# Antibody Fv design against a Tepidiforma LexA family protein

This site poses a mixed chemical problem: a binder must cover exposed aromatic side chains while also satisfying the charged residues and backbone groups around them. The target is a LexA family protein from Tepidiforma, possibly a single domain of it. All structures here are computed, and the binding outcomes are scored from those models rather than measured.

Target sequence: MRPLVSDLELLRAIAAHIEEHGVPPTYRELAQRVGIRHVSVAFYGTCRLIDRGWVRMAWFARSRAIRITDAGRAALDSATPAEVTA

Starting Fv: VH: QVQLQESGPGLVKPSETLSLTCTVSGYSINNYQYWGWIRQPPGKGLEWIGSIEQRESTKYNPSLKTRVTISVDTSKNQFSLKLSSVTAADTAVYYCARLHVNYDASKGLYDVVLLIWGQGTMVTVSS VL: QSALTQPPSASGSPGQSVTISCTGTSSNIGGYGYVSWYQQHPGKAPKLMIYEDSNRMSGVPDRFSGSKSGNTASLTVSGLQAEDEADYYCSSVTSSNNLVFGGGTKLTVL

Numbering is sequential along each chain. Each variant is built on and compared with the reference, the best design so far.

1. When heavy-chain Y32W/Y103H is applied, predicted binding strengthens greatly, and this variant becomes the reference. Trp32 covers the same target residues as the tyrosine (Gly53, Arg56 and Thr69) with a broader ring. Tyr103 lay against target Arg62 and Ala65, whereas His103 rests on Arg62 and Ser63 and hydrogen-bonds to the backbone of Ala61 and Ser63. Heavy-chain Val113 also reaches target Phe43. Either swap could account for the gain.

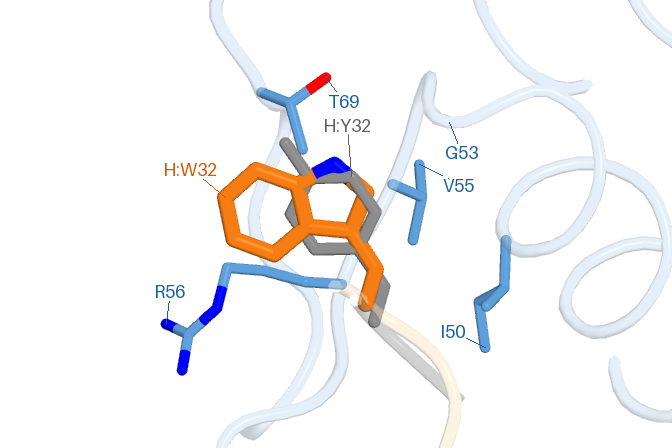
Heavy-chain Y32W near target Gly53, Arg56 and Thr69, with the old side chain gray, the new one orange and target residues blue. Only one of the repeated predictions is pictured each time, with dashes for its possible hydrogen bonds; the text goes by what most predictions agree on, which may be fewer bonds.

2. Heavy-chain Y34I/N102V/H103L is predicted to underperform the reference by a wide margin. The model cannot place this variant reliably. In the reference, Tyr34 bonds to the backbone of target Met57 and leans on Trp59, Asn102 touches target Tyr27 and Met57, and His103 bonds to the target loop. Aliphatic side chains cannot form such hydrogen bonds, though no single swap can be blamed.

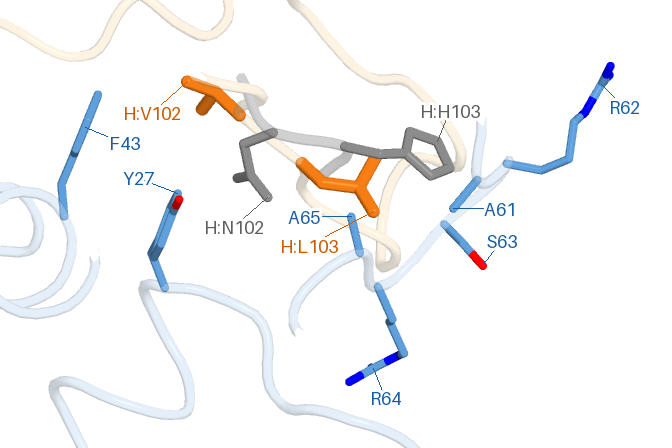
Heavy-chain H103L and N102V near target Tyr27, Phe43 and the Ala61–Ala65 stretch.

3. The heavy-chain Y110D variant binds far more weakly than the reference in the prediction. Tyr110, in CDR-H3, lies against target Phe60 and bonds to the Ala61 backbone, but the short aspartate finds no stable partner. Heavy-chain His103 also loses its bond to target Ser63, and Val113 leaves Phe43, suggesting that the ring helps position the loop.

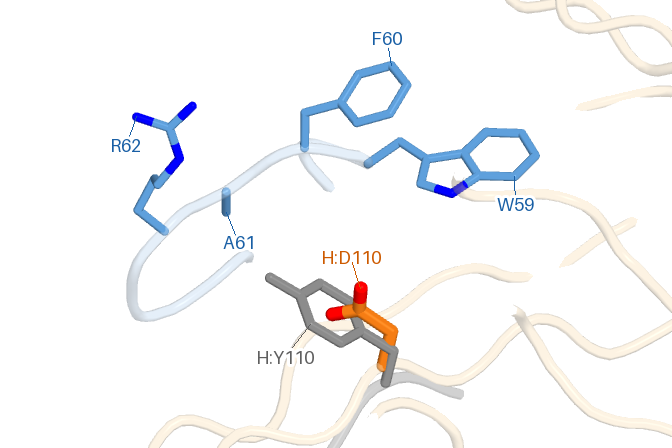
Heavy-chain Y110D beside target Trp59, Phe60, Ala61 and Arg62.

4. The predicted affinity conferred by light-chain Y51V trails far behind that of the reference. This framework tyrosine sits against target Phe43, and with valine no dependable complex emerges. Valine keeps the hydrophobic character but probably lacks the reach and flat face of a ring.

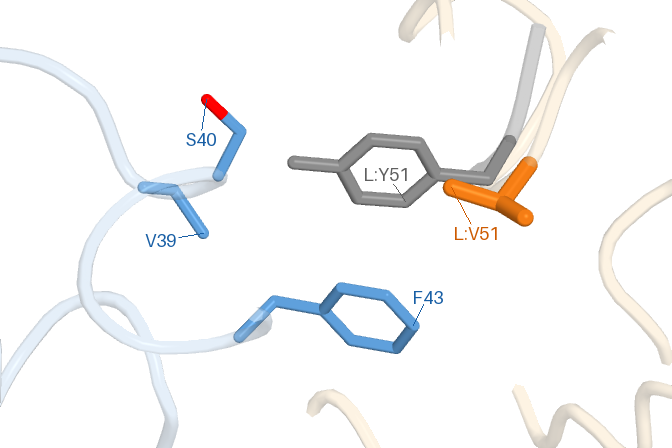
Light-chain Y51V near target Val39, Ser40 and Phe43.

5. With heavy-chain Q33N/Y34A, binding is expected to decrease sharply. Asn33 keeps the glutamine's hydrogen bond to target Asp51, while Ala34 gives up both the Met57 backbone bond and the Trp59 contact. Heavy-chain Lys59 and Val113 lose their hold on target Trp59 and Phe43, respectively, although Arg98 and Leu115 gain contact with target Cys47. The missing ring is the likelier cause, but the swaps are not separated.

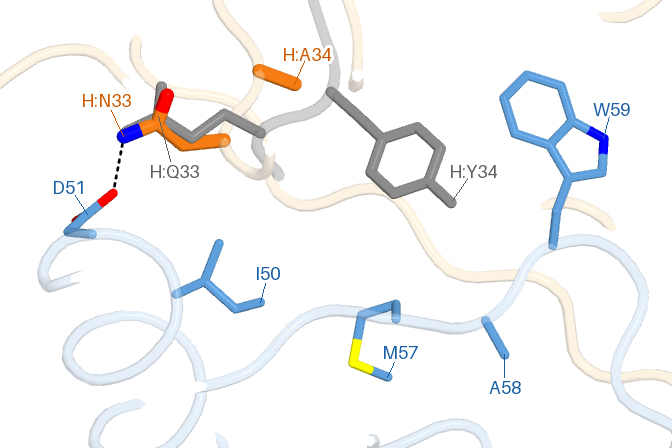
Heavy-chain Q33N/Y34A near target Asp51, Met57 and Trp59.

6. When heavy-chain W32N/H100N and light-chain N97D are applied, modelled binding weakens severely. The variant's placement is uncertain. It removes the Trp32 ring from target Gly53, Arg56 and Thr69, along with the His100 ring, which bonds to target Tyr27 and lies against Phe43 and Cys47. Light-chain Asn97 only grazes target Trp59 and Phe60, so the lost rings seem the more plausible explanation.

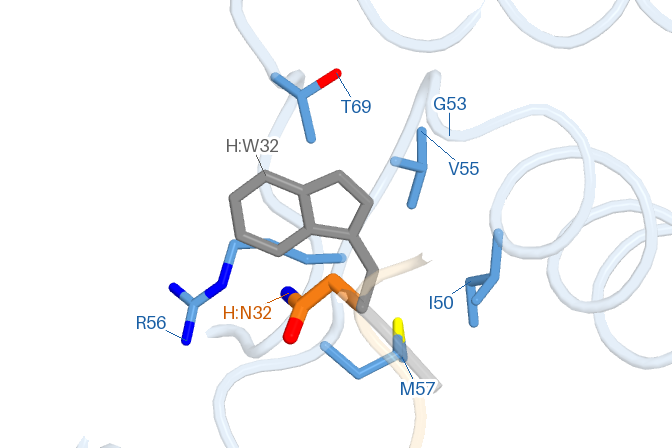
Heavy-chain W32N, laid onto the earlier design's pose, near target Gly53, Arg56 and Thr69.

7. Heavy-chain Y34F/R98K/L115F is predicted to perform far below the reference. No trustworthy arrangement is found, although each swap looks conservative. Phe34 lacks the hydroxyl available for bonding to target Met57, Lys98 alters the group that forms a salt bridge with Asp51, and Phe115 adds bulk where leucine meets Phe43. Their separate effects are unknown.

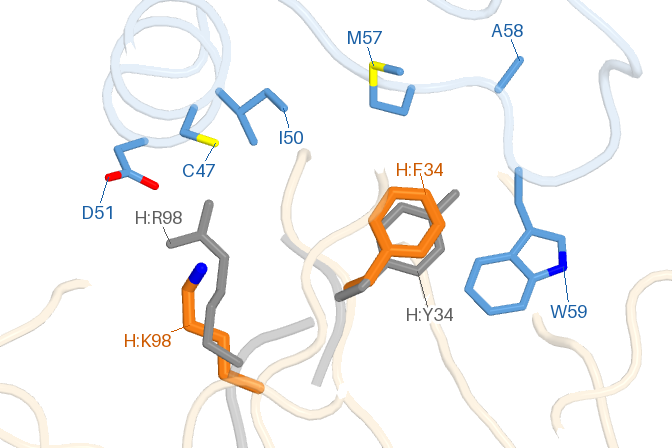
Heavy-chain Y34F and R98K near target Asp51, Met57 and Trp59.

8. Against the reference, the heavy-chain N102I variant is computed to bind much more weakly. Asn102 fits against target Tyr27 and Met57, and isoleucine leaves the model without a settled complex. Those neighbours might seem to invite a hydrophobic residue, but a branched side chain may crowd the space or distort CDR-H3. The same could apply to the valine in variant 2.

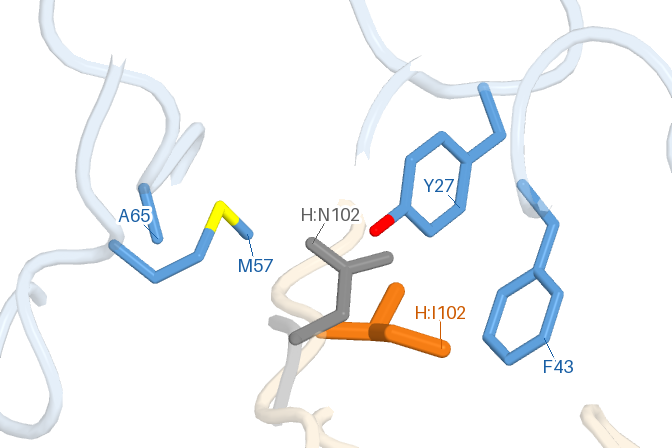
Heavy-chain N102I among target Tyr27, Phe43, Met57 and Ala65.

9. The predicted affinity conferred by heavy-chain Y27K exceeds that of the reference, and the swap is carried forward. Lysine, like the tyrosine before it, rests against target Asp51. A positive charge near this carboxylate is plausibly favorable, although no salt bridge appears. Heavy-chain Lys59 and His103 lose packing against target Trp59 and Ser63, respectively, so the contacts alone do not explain the gain.

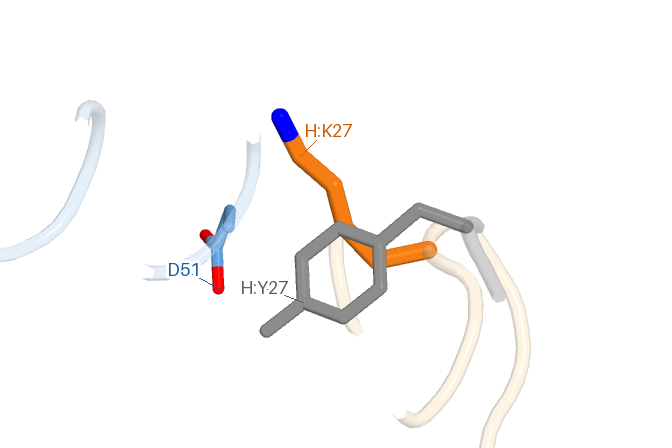
Heavy-chain Y27K beside target Asp51.

10. With light-chain Y51N, binding is expected to fall well below the reference. Asparagine only brushes target Phe43, which the tyrosine covered, and heavy-chain Val113 loses that ring too. New contacts from heavy-chain Lys59 to target Trp59 and Phe60 do not compensate. Together with the valine result, this suggests that the position needs a large, probably aromatic side chain.

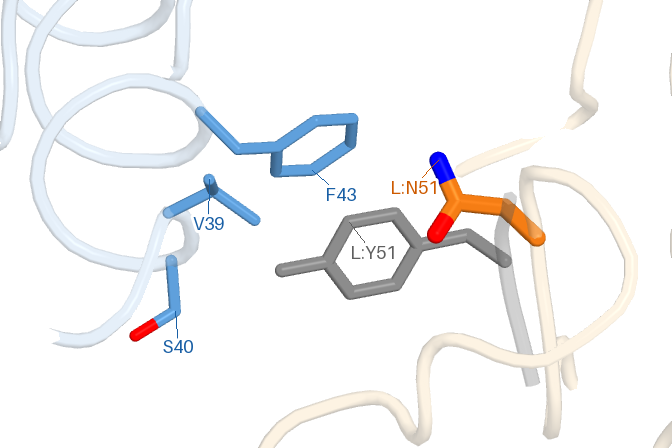
Light-chain Y51N near target Val39, Ser40 and Phe43.

11. When heavy-chain L115R is applied, the modelled association with the target weakens greatly. Leu115 supplies nonpolar surface to target Phe43, and the arginine variant cannot be positioned with confidence. A long, charged side chain is probably hard to bury in this hydrophobic patch.

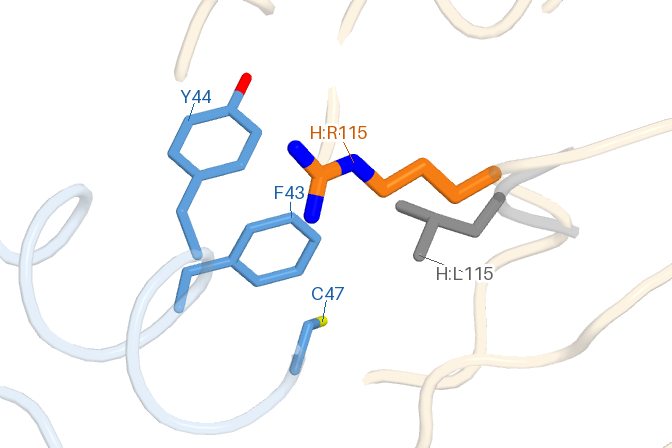
Heavy-chain L115R, laid onto the earlier design's pose, near target Phe43, Tyr44 and Cys47.

12. Heavy-chain Y34H is predicted to perform about like the reference, which stays in place. Histidine loses the tyrosine's bond to the target Met57 backbone but still lies against Trp59. That bond therefore seems dispensable when a polar ring remains. Phenylalanine also keeps a ring, but its companion swaps in variant 7 prevent a direct comparison.

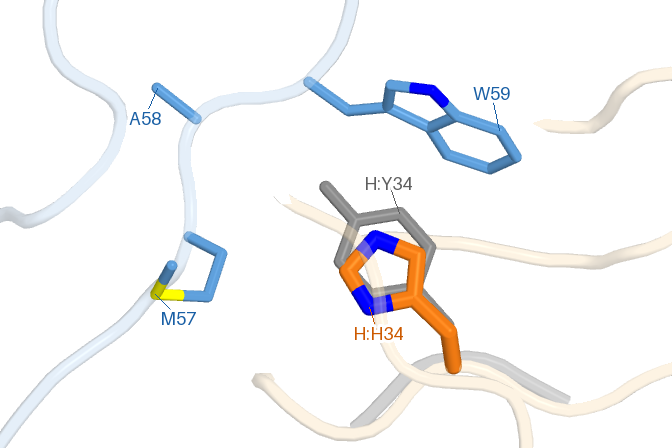
Heavy-chain Y34H beside target Met57, Ala58 and Trp59.

13. The heavy-chain S51N/D104F/L115F variant binds far more weakly than the reference in the model. Asn51 reaches target Trp59, which serine did not steadily touch, and Phe104 settles on Thr26, which aspartate only skimmed. Phe115 adds target Cys47 to the leucine's Phe43 contact. However, light-chain Ser58 loses its backbone bond to target Tyr44. The added bulk may shift the fit, but the contacts do not clearly account for so large a drop.

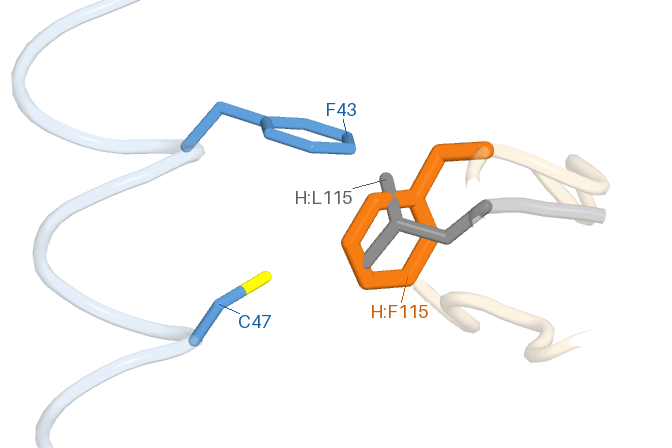
Heavy-chain L115F beside target Phe43 and Cys47.

14. The computed affinity conferred by heavy-chain S51W/V113T/L115F falls far short of the reference. Trp51 gains contact with target Trp59 while heavy-chain Tyr34 loses it, suggesting competition for space. Phe115 again spans target Phe43 and Cys47, but the more polar Thr113 hardly meets Phe43, where valine sat. Heavy-chain Tyr110 also loses its bond to target Ala61. Gains elsewhere, including heavy-chain Ala105 against target Ser63, do not offset these changes.

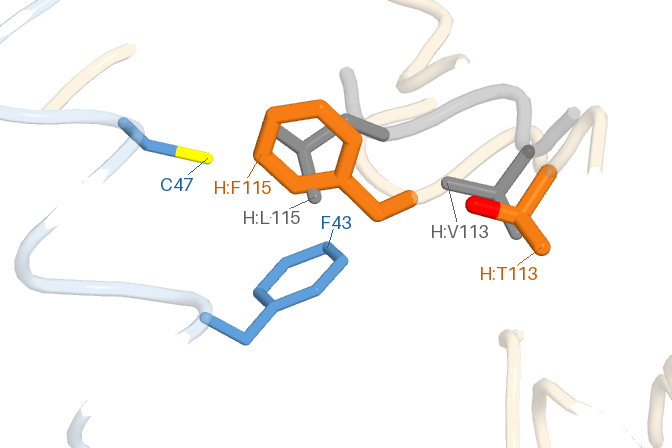
Heavy-chain L115F and V113T beside target Phe43 and Cys47.

15. With heavy-chain Y110D and light-chain N55E/S58N, binding is expected to increase, and this variant becomes the reference. Asp110 trades the tyrosine's contacts with target Phe60 and Ala61 for packing and a hydrogen bond at Trp59. Glu55 bonds to target His38 and lies against Val39, which the shorter asparagine only grazed. Asn58 keeps the serine's contacts with target Tyr44. Heavy-chain His100 gains a bond to target Thr46, light-chain Tyr32 reaches Arg62, and heavy-chain His103 exchanges its Ser63 bond for packing. Y110D alone fared poorly on an earlier reference, so its effect appears to depend on the light-chain swaps, heavy-chain Lys27, or both.

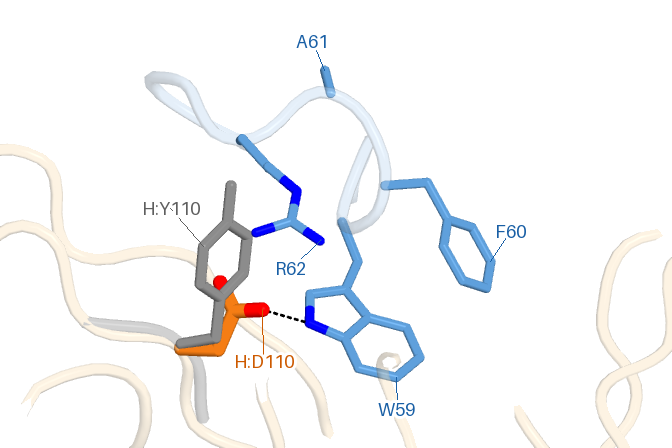
Heavy-chain Y110D near target Trp59, Phe60, Ala61 and Arg62.

Variant 15 is the best design overall, with a confidently modelled interface and predicted binding far above the start. It carries heavy-chain Y27K/Y32W/Y103H/Y110D and light-chain N55E/S58N.

Final Fv: VH: QVQLQESGPGLVKPSETLSLTCTVSGKSINNWQYWGWIRQPPGKGLEWIGSIEQRESTKYNPSLKTRVTISVDTSKNQFSLKLSSVTAADTAVYYCARLHVNHDASKGLDDVVLLIWGQGTMVTVSS VL: QSALTQPPSASGSPGQSVTISCTGTSSNIGGYGYVSWYQQHPGKAPKLMIYEDSERMNGVPDRFSGSKSGNTASLTVSGLQAEDEADYYCSSVTSSNNLVFGGGTKLTVL

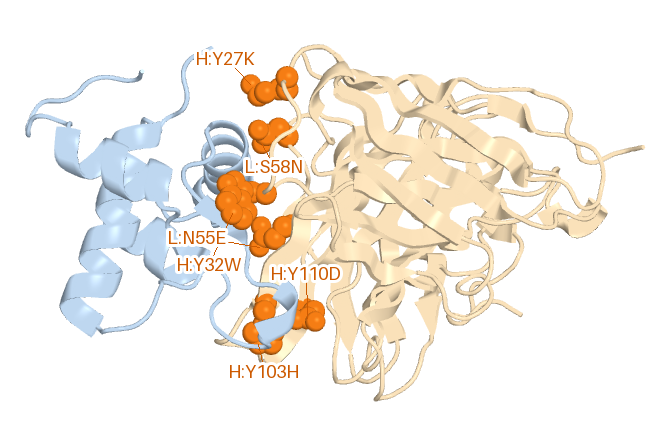
The final complex, with the target pale blue, the binder pale orange and side chains that differ from the start as orange spheres.

The predictions favor a binder that surrounds target Phe43 with rings and aliphatic side chains: light-chain Tyr51 and heavy-chain His100, Val113 and Leu115. Target Asp51 suits hydrogen-bond donors and positive charge, supplied by heavy-chain Gln33, Arg98 and Lys27. Near target Met57 and Trp59, heavy-chain position 34 accepts tyrosine or histidine, and position 102 is best left as asparagine. Heavy-chain Trp32 over target Gly53, Arg56 and Thr69, with His103 at the Arg62 loop, is favored as a pair. Light-chain Glu55 at target His38 is supported only together with light-chain Asn58 and heavy-chain Asp110.

The models disfavor shrinking light-chain Tyr51 and, on the heavy chain, placing arginine at 115, isoleucine at 102 or aspartate at 110 without accompanying changes. Every combination containing heavy-chain Phe115 also fares poorly, even where it adds contact with the target.